The target was phosphoribosylglycinamide formyltransferase from Kordia: MKKIMFLVSGNGGTLKFIVEASKLLNTPFEVVAVIADRNCGASDYATQQHIATKIFDFKKDGWQQLSEELQQVQPDIVITTIHKIIPKLVLDLIPDNFINLHYSLLPAFKGFIGMKTVQEAKKKNVQLIGATAHYVNEHVDEGKIISQCVYAVDWNQEITMIYDVIFKNACITLYNALYIIANFETTSGHVEIQHNEKIMYHPPLRFNSQKFNTTFWSKIN

The starting nanobody, numbered sequentially along its chain, was: EVQLVESGGGLVQPGGSLRLSCAASGFDVLYATMAWFRQAPGKEREGVSGIRTITGRIYYADSVKGRFTISSDNAKNTVYLQMNSLRPEDTAVYYCARLNKNFRGSVRPEDVEYWGKGTLVTVSS

Co-folded model of the target and the binder:
């Protein structure tokens, strides 16, 4: 069982995805804590799911509170979607265990937050977009890459559809990163090669992403 | 099935060198936390070195710093322990291990998920 702590600021789409995907695939991932910098959709969802939820004021003593929470909980993985720069002293409490998801093929478009990354790619008429799951270290945006996806974008589509597609592909990329860093025992039959010609995940997915059907995605909204 | 197979042990004179290898199967060394432990006769297993392979974070016990080097060859799925300037007190059975979590300071036997069978290193005149 791998213990996951989420740091959140937003609606909780990524949090919802990890919780629901782990149920669907019956994987040994457990979200044991959600830490928010504000009341938000993610914190509401976490409370509804009976996940330990706390809201810290990072303008005051929130980083000290987070440090105490990390030491008490001892998570195996911290997934950060918080819109704040995490101090080095906090990162060092759980070294090499903070994971970020970025909506580009890093190092391209470093430093942009959320869907602004996609907007910047559109301005440059980028032809191939994707997502990167990576470690966070003392050099923000510079941690080792764990997994990526890449696909061709059609900028003539409605922007909300473009956002929906990258969100879903990024979630799968992050979930693949969790499988990779959990390093579960493998056999010759467990590594699944993805056969979707429109998108590439690398390293290859370690789960059947076709199980994420329309019914599944309706739960994430 | 996870397997860890050590090799490279043997008899060596003080001041000599040996290179231990740990061939791993059933998982990717690149994404693992790997360690070397040793057990001298009549003593408890102690951590010698550890590596978080993907990030390159390394630990050495004070008694081996500057003399031992841990490394990996991810293409061969193998971890190494280069032992230089060997001393009689380095005599022990050396074990390769995979930890169930990242180390924060030293590597500890209670954090080991899988043990190798061990390889004997004898340092004697």
């Amino acid at each position: 069982m791998k213990k996951i702590m989420f740091l959140v600021s937003g609606n909780g789409g990524t949090l919802k995805f990890i919780v629901e995907a782990s149920k669907l695939l019956n994987t040994p991932f457990e979200v044991v804590a959600v830490i928010a910098d504000r009341n938000c959709g993610a914190s509401d969802y976490a409370t509804q799911q009976h996940i330990a939820t706390k809201i810290f004021d990072f303008k005051k003593d929130g980083w000290q509170q987070l440090s105490e929470e990390l030491q008490q909980v001892q998570p195996d993985i911290v997934i950060t979607t918080i819109h704040k720069i995490i101090p080095k002293l906090v990162l060092d409490l759980i070294p090499d265990n903070f994971i970020n998801l970025h909506y580009s093929l890093l190092p391209a478009f470093k430093g942009f937050i959320g869907m602004k990354t996609v907007q910047e790619a559109k301005k440059k008429n980028v032809q191939l977009i994707g997502a990167t799951a990576h470690y966070v270290n003392e050099h923000v945006d510079e941690g080792k890459i764990i997994s990526q996806c890449v696909y061709a974008v059609d900028w003539n589509q409605e922007i909300t559809m473009i956002y929906d597609v990258i969100f879903k592909n990024a979630c799968i990329t992050l979930y693949n990163a969790l499988y990779i860093i959990a390093n579960f025992e493998t056999t010759s039959g467990h590594v699944e090669i993805q056969h979707n010609e429109k998108i590439m995940y690398h390293p290859p997915l370690r789960f059947n992403s076709q199980k994420f059907n329309t019914t599944f995605w309706s739960k994430i909204n | 099935e996870v397997q860890l197979v050590e090799s490279g042990g043997g008899l060596v004179q003080p001041g000599g060198s040996l290179r231990l290898s740990c061939a791993a199967s059933g998982f990717d060394v690149l994404y693992a936390t790997m360690a070397w432990f040793r057990q001298a006769p009549g003593k408890e297993r102690e951590g010698v070195s550890g590596i978080r392979t993907i990030t390159g974070r390394i630990y050495y016990a004070d008694s081996v710093k500057g003399r031992f080097t841990i490394s990996s060859d991810n293409a061969k799925n193998t971890v190494y322990l280069q032992m230089n300037s060997l001393r009689p007190e380095d005599t022990a059975v050396y074990y390769c291990a995979r930890l169930n979590k990242n180390f924060r300071g030293s590597v500890r036997p209670e954090d080991v998920e899988y043990w190798g069978k061990g390889t004997l290193v004898t340092v004697s005149s």

All binding effects described here, and the structures behind them, were predicted by computer rather than measured.

With histidine in place of both Gly26 and Phe27 and alanine in place of Phe103 in the nanobody, computed binding went down. Gly26 had formed a backbone hydrogen bond with target Thr186, Phe27 had rested against target Asn183, and Phe103 had grazed target Pro95. The new complex could not be modelled reliably, and the starting nanobody remained the working design.

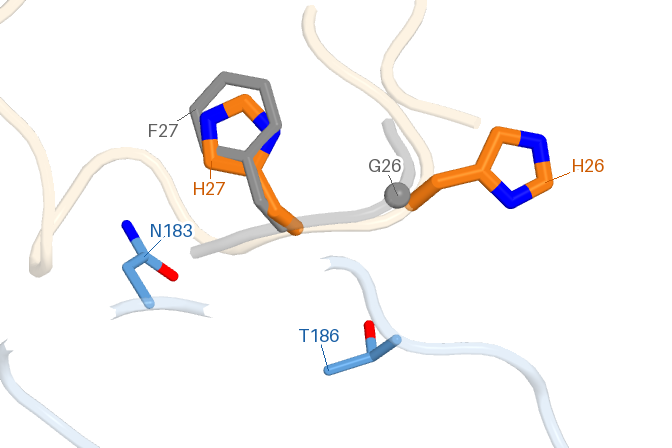
Histidine in place of Gly26 and Phe27, overlaid on the earlier pose, with old side chains gray, new ones orange, and target Asn183 and Thr186 blue. Dashes in these pictures mark polar contacts in a single prediction; a bond that most other predictions lack is treated as absent in the text.

Serine in place of both Asp28 and Arg57 was expected to reduce affinity. Asp28 had formed a salt bridge with target Arg206, and Arg57 had lain against target Pro95. Short, neutral serine probably reproduced neither contact, although the new binding geometry was uncertain.

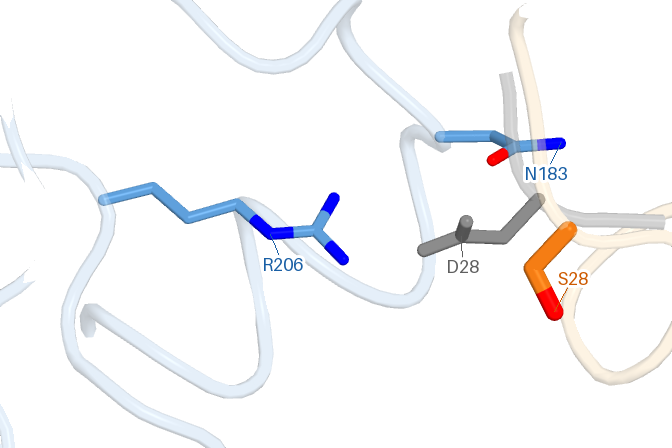
Serine in place of Asp28, with target Asn183 and Arg206.

Aspartate in place of Gly26 and glutamine in place of Phe27 lowered computed binding. Losing the aromatic ring beside target Asn183 may have unsettled this stretch of CDR1, but no dependable structure emerged to show it.

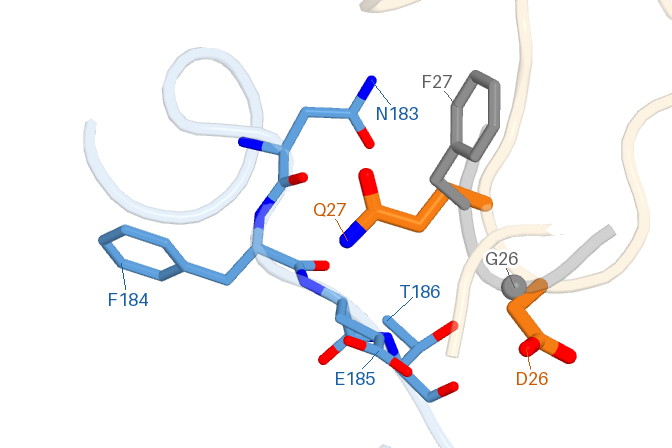
Aspartate in place of Gly26 and glutamine in place of Phe27, overlaid on the earlier pose beside target Asn183 through Thr186.

With lysine in place of Thr55 and tryptophan in place of Arg57, predicted affinity fell. Thr55 had hydrogen-bonded to target Asp96, next to where Arg57 met target Pro95. The larger side chains may have crowded this patch, though their placement was unresolved.

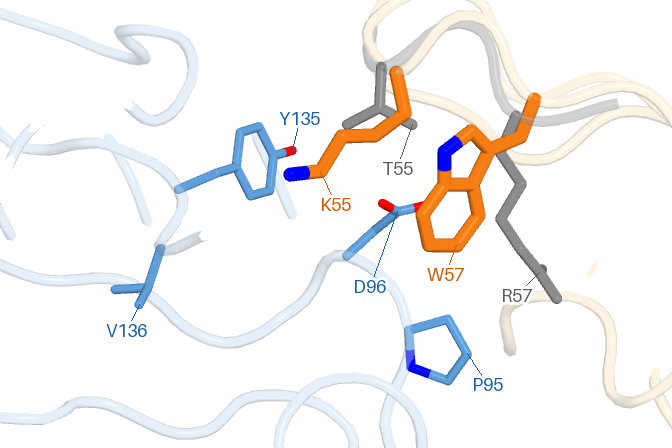
Lysine in place of Thr55 and tryptophan in place of Arg57, with target Pro95, Asp96 and Tyr135.

Valine in place of Thr55 left computed binding about level. Similar in shape but lacking the hydroxyl, valine gave up the hydrogen bond to target Asp96 while packing against both that residue and target Tyr135. The added packing may have offset this loss and others at binder Gly26 and Arg57. The change was not kept.

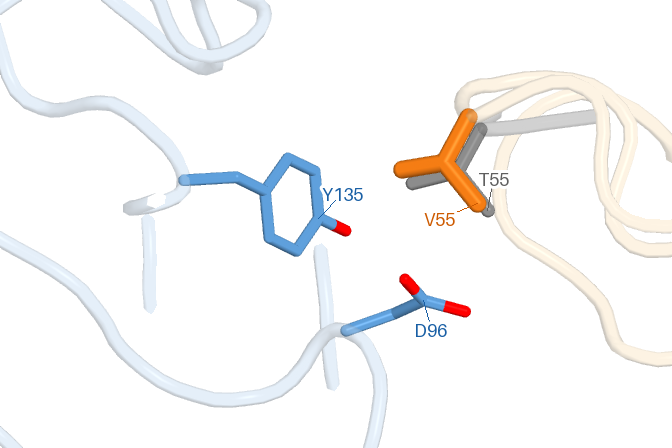
Valine in place of Thr55, with target Asp96 and Tyr135.

Valine in place of Thr53 and threonine in place of Ile58 had little effect on expected affinity. Neither position engaged the target consistently, before or after. The binder gained contacts through Arg57 and Arg104 but lost some through Val2, Phe27 and Asp28, and the working design stood.

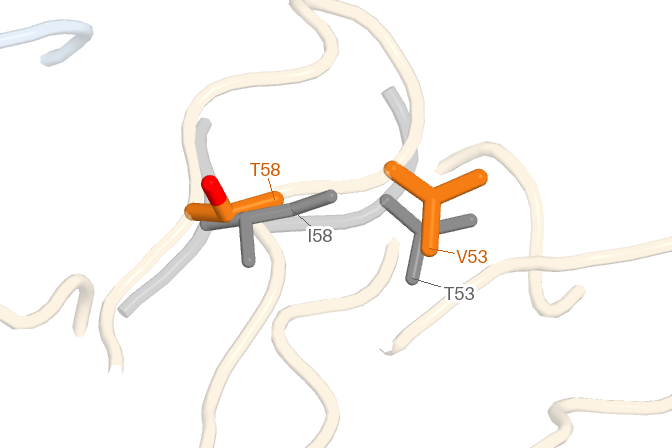
Valine in place of Thr53 and threonine in place of Ile58, with no target residue near enough to show.

A design with alanine in place of Thr55, leucine in place of Arg57 and aspartate in place of Asn102 had weaker computed binding. The original residues had all met target Pro95 or Asp96. No trustworthy pose resulted, but alanine lacks a hydroxyl, and aspartate probably could not replace the hydrogen bond from Asn102 to the target Pro95 backbone.

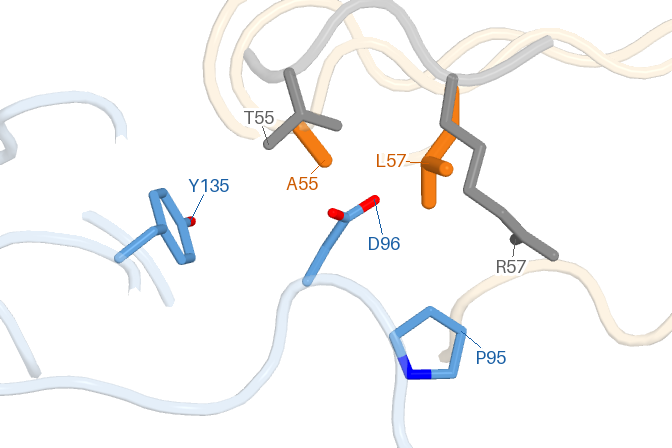
Alanine in place of Thr55 and leucine in place of Arg57, overlaid on the earlier pose with target Pro95, Asp96 and Tyr135.

Isoleucine in place of Thr55, lysine in place of Asn102 and tyrosine in place of Arg104 were expected to reduce affinity. The replaced side chains had hydrogen-bonded to target Asp96 and the backbones of target Pro95 and Leu93, respectively. Disturbing these together may have been costly, though the new contacts could not be established.

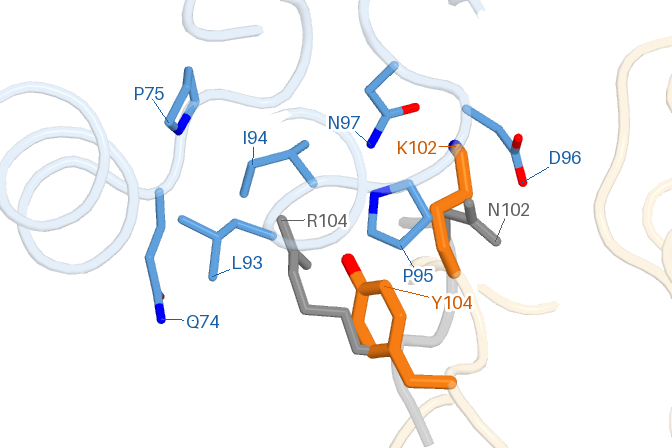
Lysine in place of Asn102 and tyrosine in place of Arg104, with target Gln74, Pro75 and Leu93 through Asn97.

With aspartate in place of Tyr31, leucine in place of Arg52 and tryptophan in place of Arg104, computed binding dropped. Tyr31 had covered target Ile180, a nonpolar residue unlikely to suit aspartate, while the arginines had hydrogen-bonded to target Tyr135 and Leu93. The model was too uncertain to single out a cause.

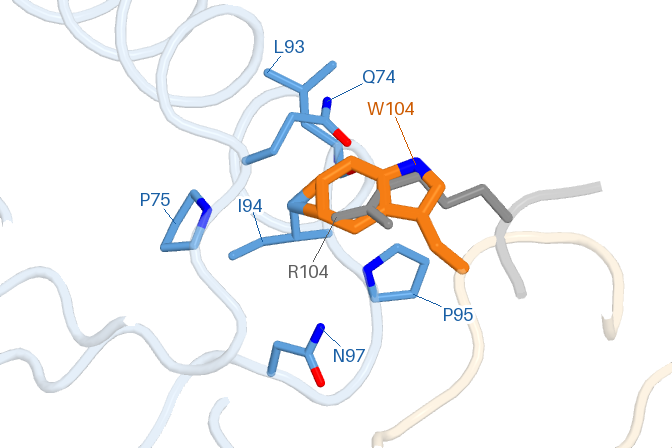
Tryptophan in place of Arg104, with target Leu93, Ile94 and Pro95.

Alanine in place of Gly26 and threonine in place of Lys101 left predicted affinity essentially unchanged and were not adopted. Ala26 retained some backbone hydrogen bonding to target Thr186, suggesting that glycine was dispensable. Binder position 101 only brushed target Asp76 in either form.

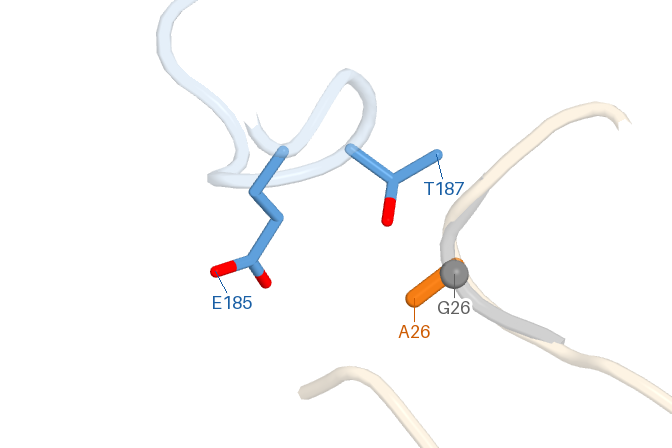
Alanine in place of Gly26, with the earlier binder overlaid on the new pose near target Glu185 and Thr187.

Leucine in place of both Phe27 and Arg104, with glutamate in place of Ile54, sent computed binding down. Ile54 had leaned on the ring of target Tyr135, where a charge may have fitted poorly, and leucine could not supply the side-chain hydrogen bond from Arg104 to target Leu93. The resulting arrangement was ill defined.

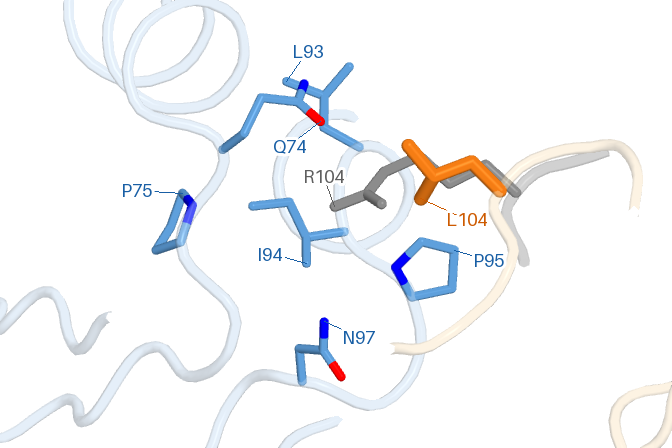
Leucine in place of Arg104, with target Leu93, Ile94 and Pro95.

Phenylalanine in place of Gly26, asparagine in place of Thr55 and leucine in place of Arg57 were expected to reduce affinity. Added bulk near target Thr186 or altered contacts at target Pro95 and Asp96 could have been responsible, but the binder could not be placed with confidence.

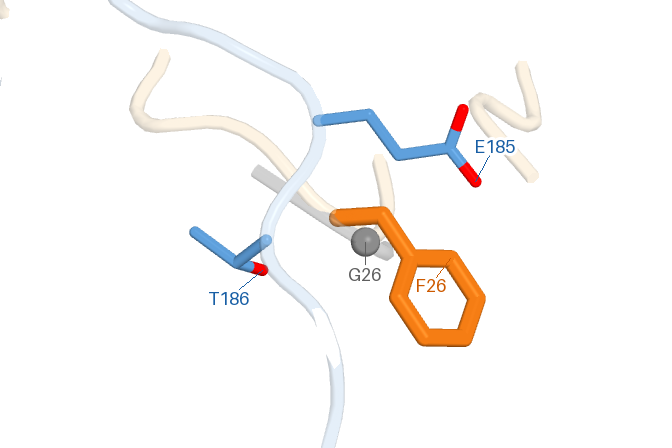
Phenylalanine in place of Gly26, with target Glu185 and Thr186.

With lysine in place of Arg52, computed binding went up, and this became the working design. Lysine kept the positive charge and the packing against target Asp96 but lost the hydrogen bond to target Tyr135. Binder Asn102 gained hydrogen bonds to target Asp96 and Asn97, while binder Glu1, Gly26 and Arg104 lost hydrogen bonding. The slimmer side chain may have let the loops settle more favorably around target Asp96.

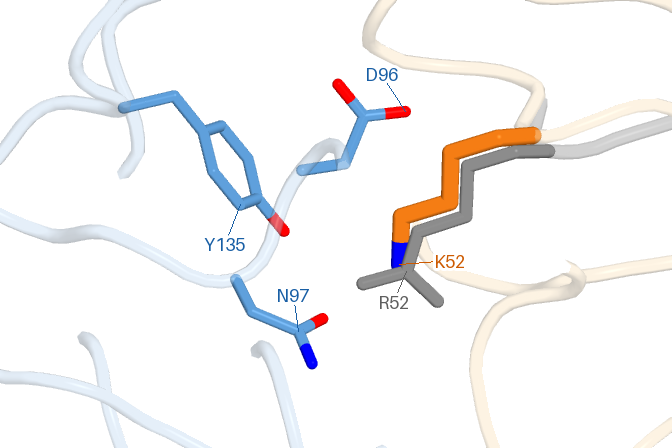
Lysine in place of Arg52, with target Asp96, Asn97 and Tyr135.

Asparagine in place of Gly26 and leucine in place of Tyr114 made no appreciable difference to computed binding. Both positions had only skimmed the target near its Glu185, and neither replacement engaged it further. Binder Glu113 gained a hydrogen bond to target Asn183, but the changes were not carried forward.

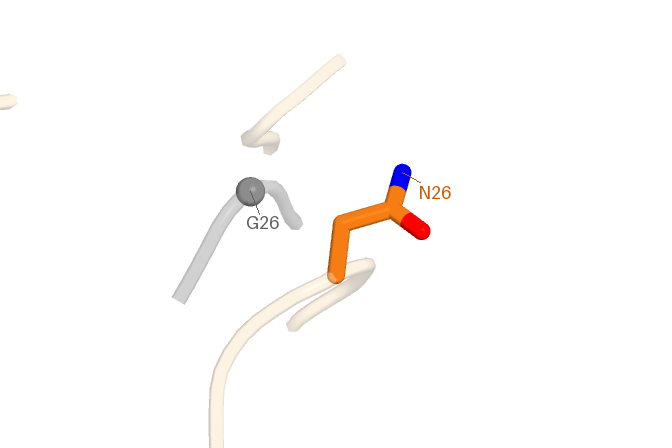
Asparagine in place of Gly26, with no target residue near enough to show.

Leucine in place of Ile54 and isoleucine in place of Asn102 were expected to enhance affinity greatly, and both entered the working design. Leu54 still met target Tyr135 and also reached target Lys144. Ile102 surrendered the hydrogen bonds to target Pro95, Asp96 and Asn97 and made only glancing contact, while binder Lys52 took up bonds to the latter two. Broader packing, this exchange of partners or both may have outweighed contacts lost by binder Asn100 and Arg104, but neither change was tested alone.

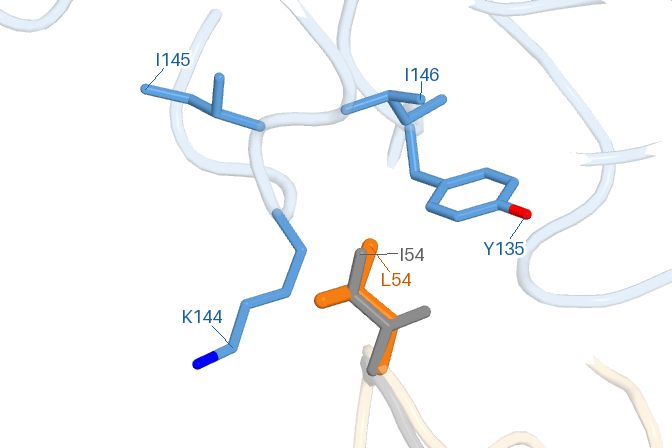
Leucine in place of Ile54, with target Tyr135 and Lys144 through Ile146.

Threonine in place of Gly26, phenylalanine in place of Tyr59 and isoleucine in place of Asn100 raised computed binding and were retained. Asn100 had hydrogen-bonded to target Lys2 and touched target Asp76. Ile100 nestled against both and against target Ile181, and its backbone bonded to target Asn97. Phe59 packed against target Pro95, which tyrosine had scarcely reached, while Thr26 stayed peripheral. Binder Arg57 gained a salt bridge with target Asp92 but approached the like charge of target Lys88. Added nonpolar contact plausibly helped, although the contributions could not be separated.

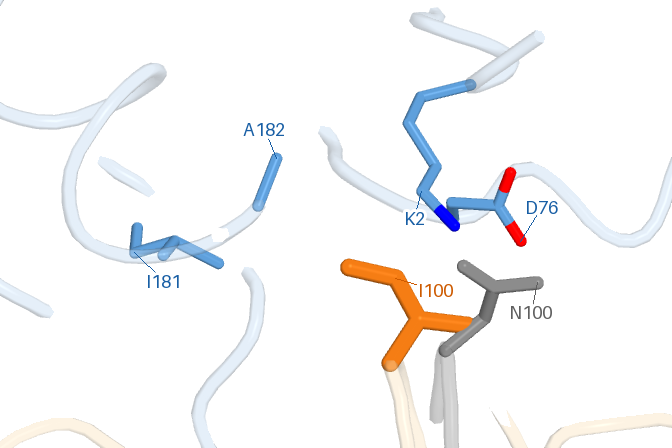
Isoleucine in place of Asn100, with target Lys2, Asp76 and Ile181.

The best design carried Thr26, Lys52, Leu54, Phe59, Ile100 and Ile102, and its computed binding was far above that of the starting nanobody: EVQLVESGGGLVQPGGSLRLSCAASTFDVLYATMAWFRQAPGKEREGVSGIKTLTGRIFYADSVKGRFTISSDNAKNTVYLQMNSLRPEDTAVYYCARLIKIFRGSVRPEDVEYWGKGTLVTVSS

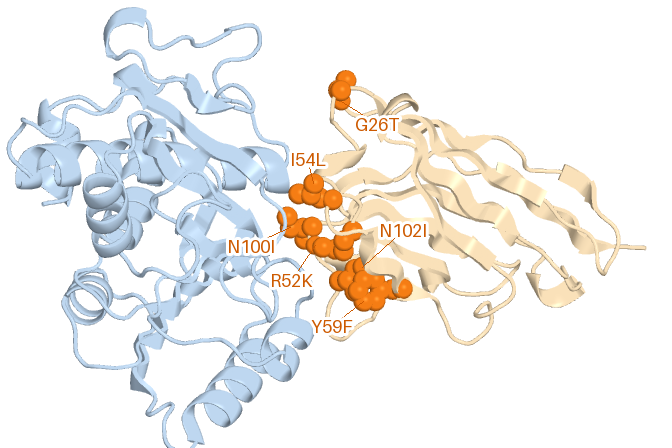
The whole final complex, with the target pale blue, the binder pale orange and the changed side chains as orange spheres.

Overall, the predictions favored an interface carried by CDR2 and CDR3 around target Asp92 through Asn97. They preferred lysine to arginine at binder position 52, the only gain traced to a single change. In combination, they favored nonpolar binder residues: Leu54 against target Tyr135 and Lys144, Phe59 against target Pro95, Ile100 against target Lys2, Asp76 and Ile181, and a lightly engaged Ile102. Binder Tyr31 and Phe103 added aromatic packing, while binder Arg57, Lys101 and Glu113 paired with target Asp92, Asp76 and Lys2, respectively. Binder position 55 accepted threonine or valine, and position 26 tolerated alanine, asparagine or threonine. Every design that replaced binder Phe27, Asp28, Tyr31, Arg57 or Arg104, or put a charge at position 54, had lower predicted affinity, so the predictions favored avoiding those changes, although each was tried only alongside others.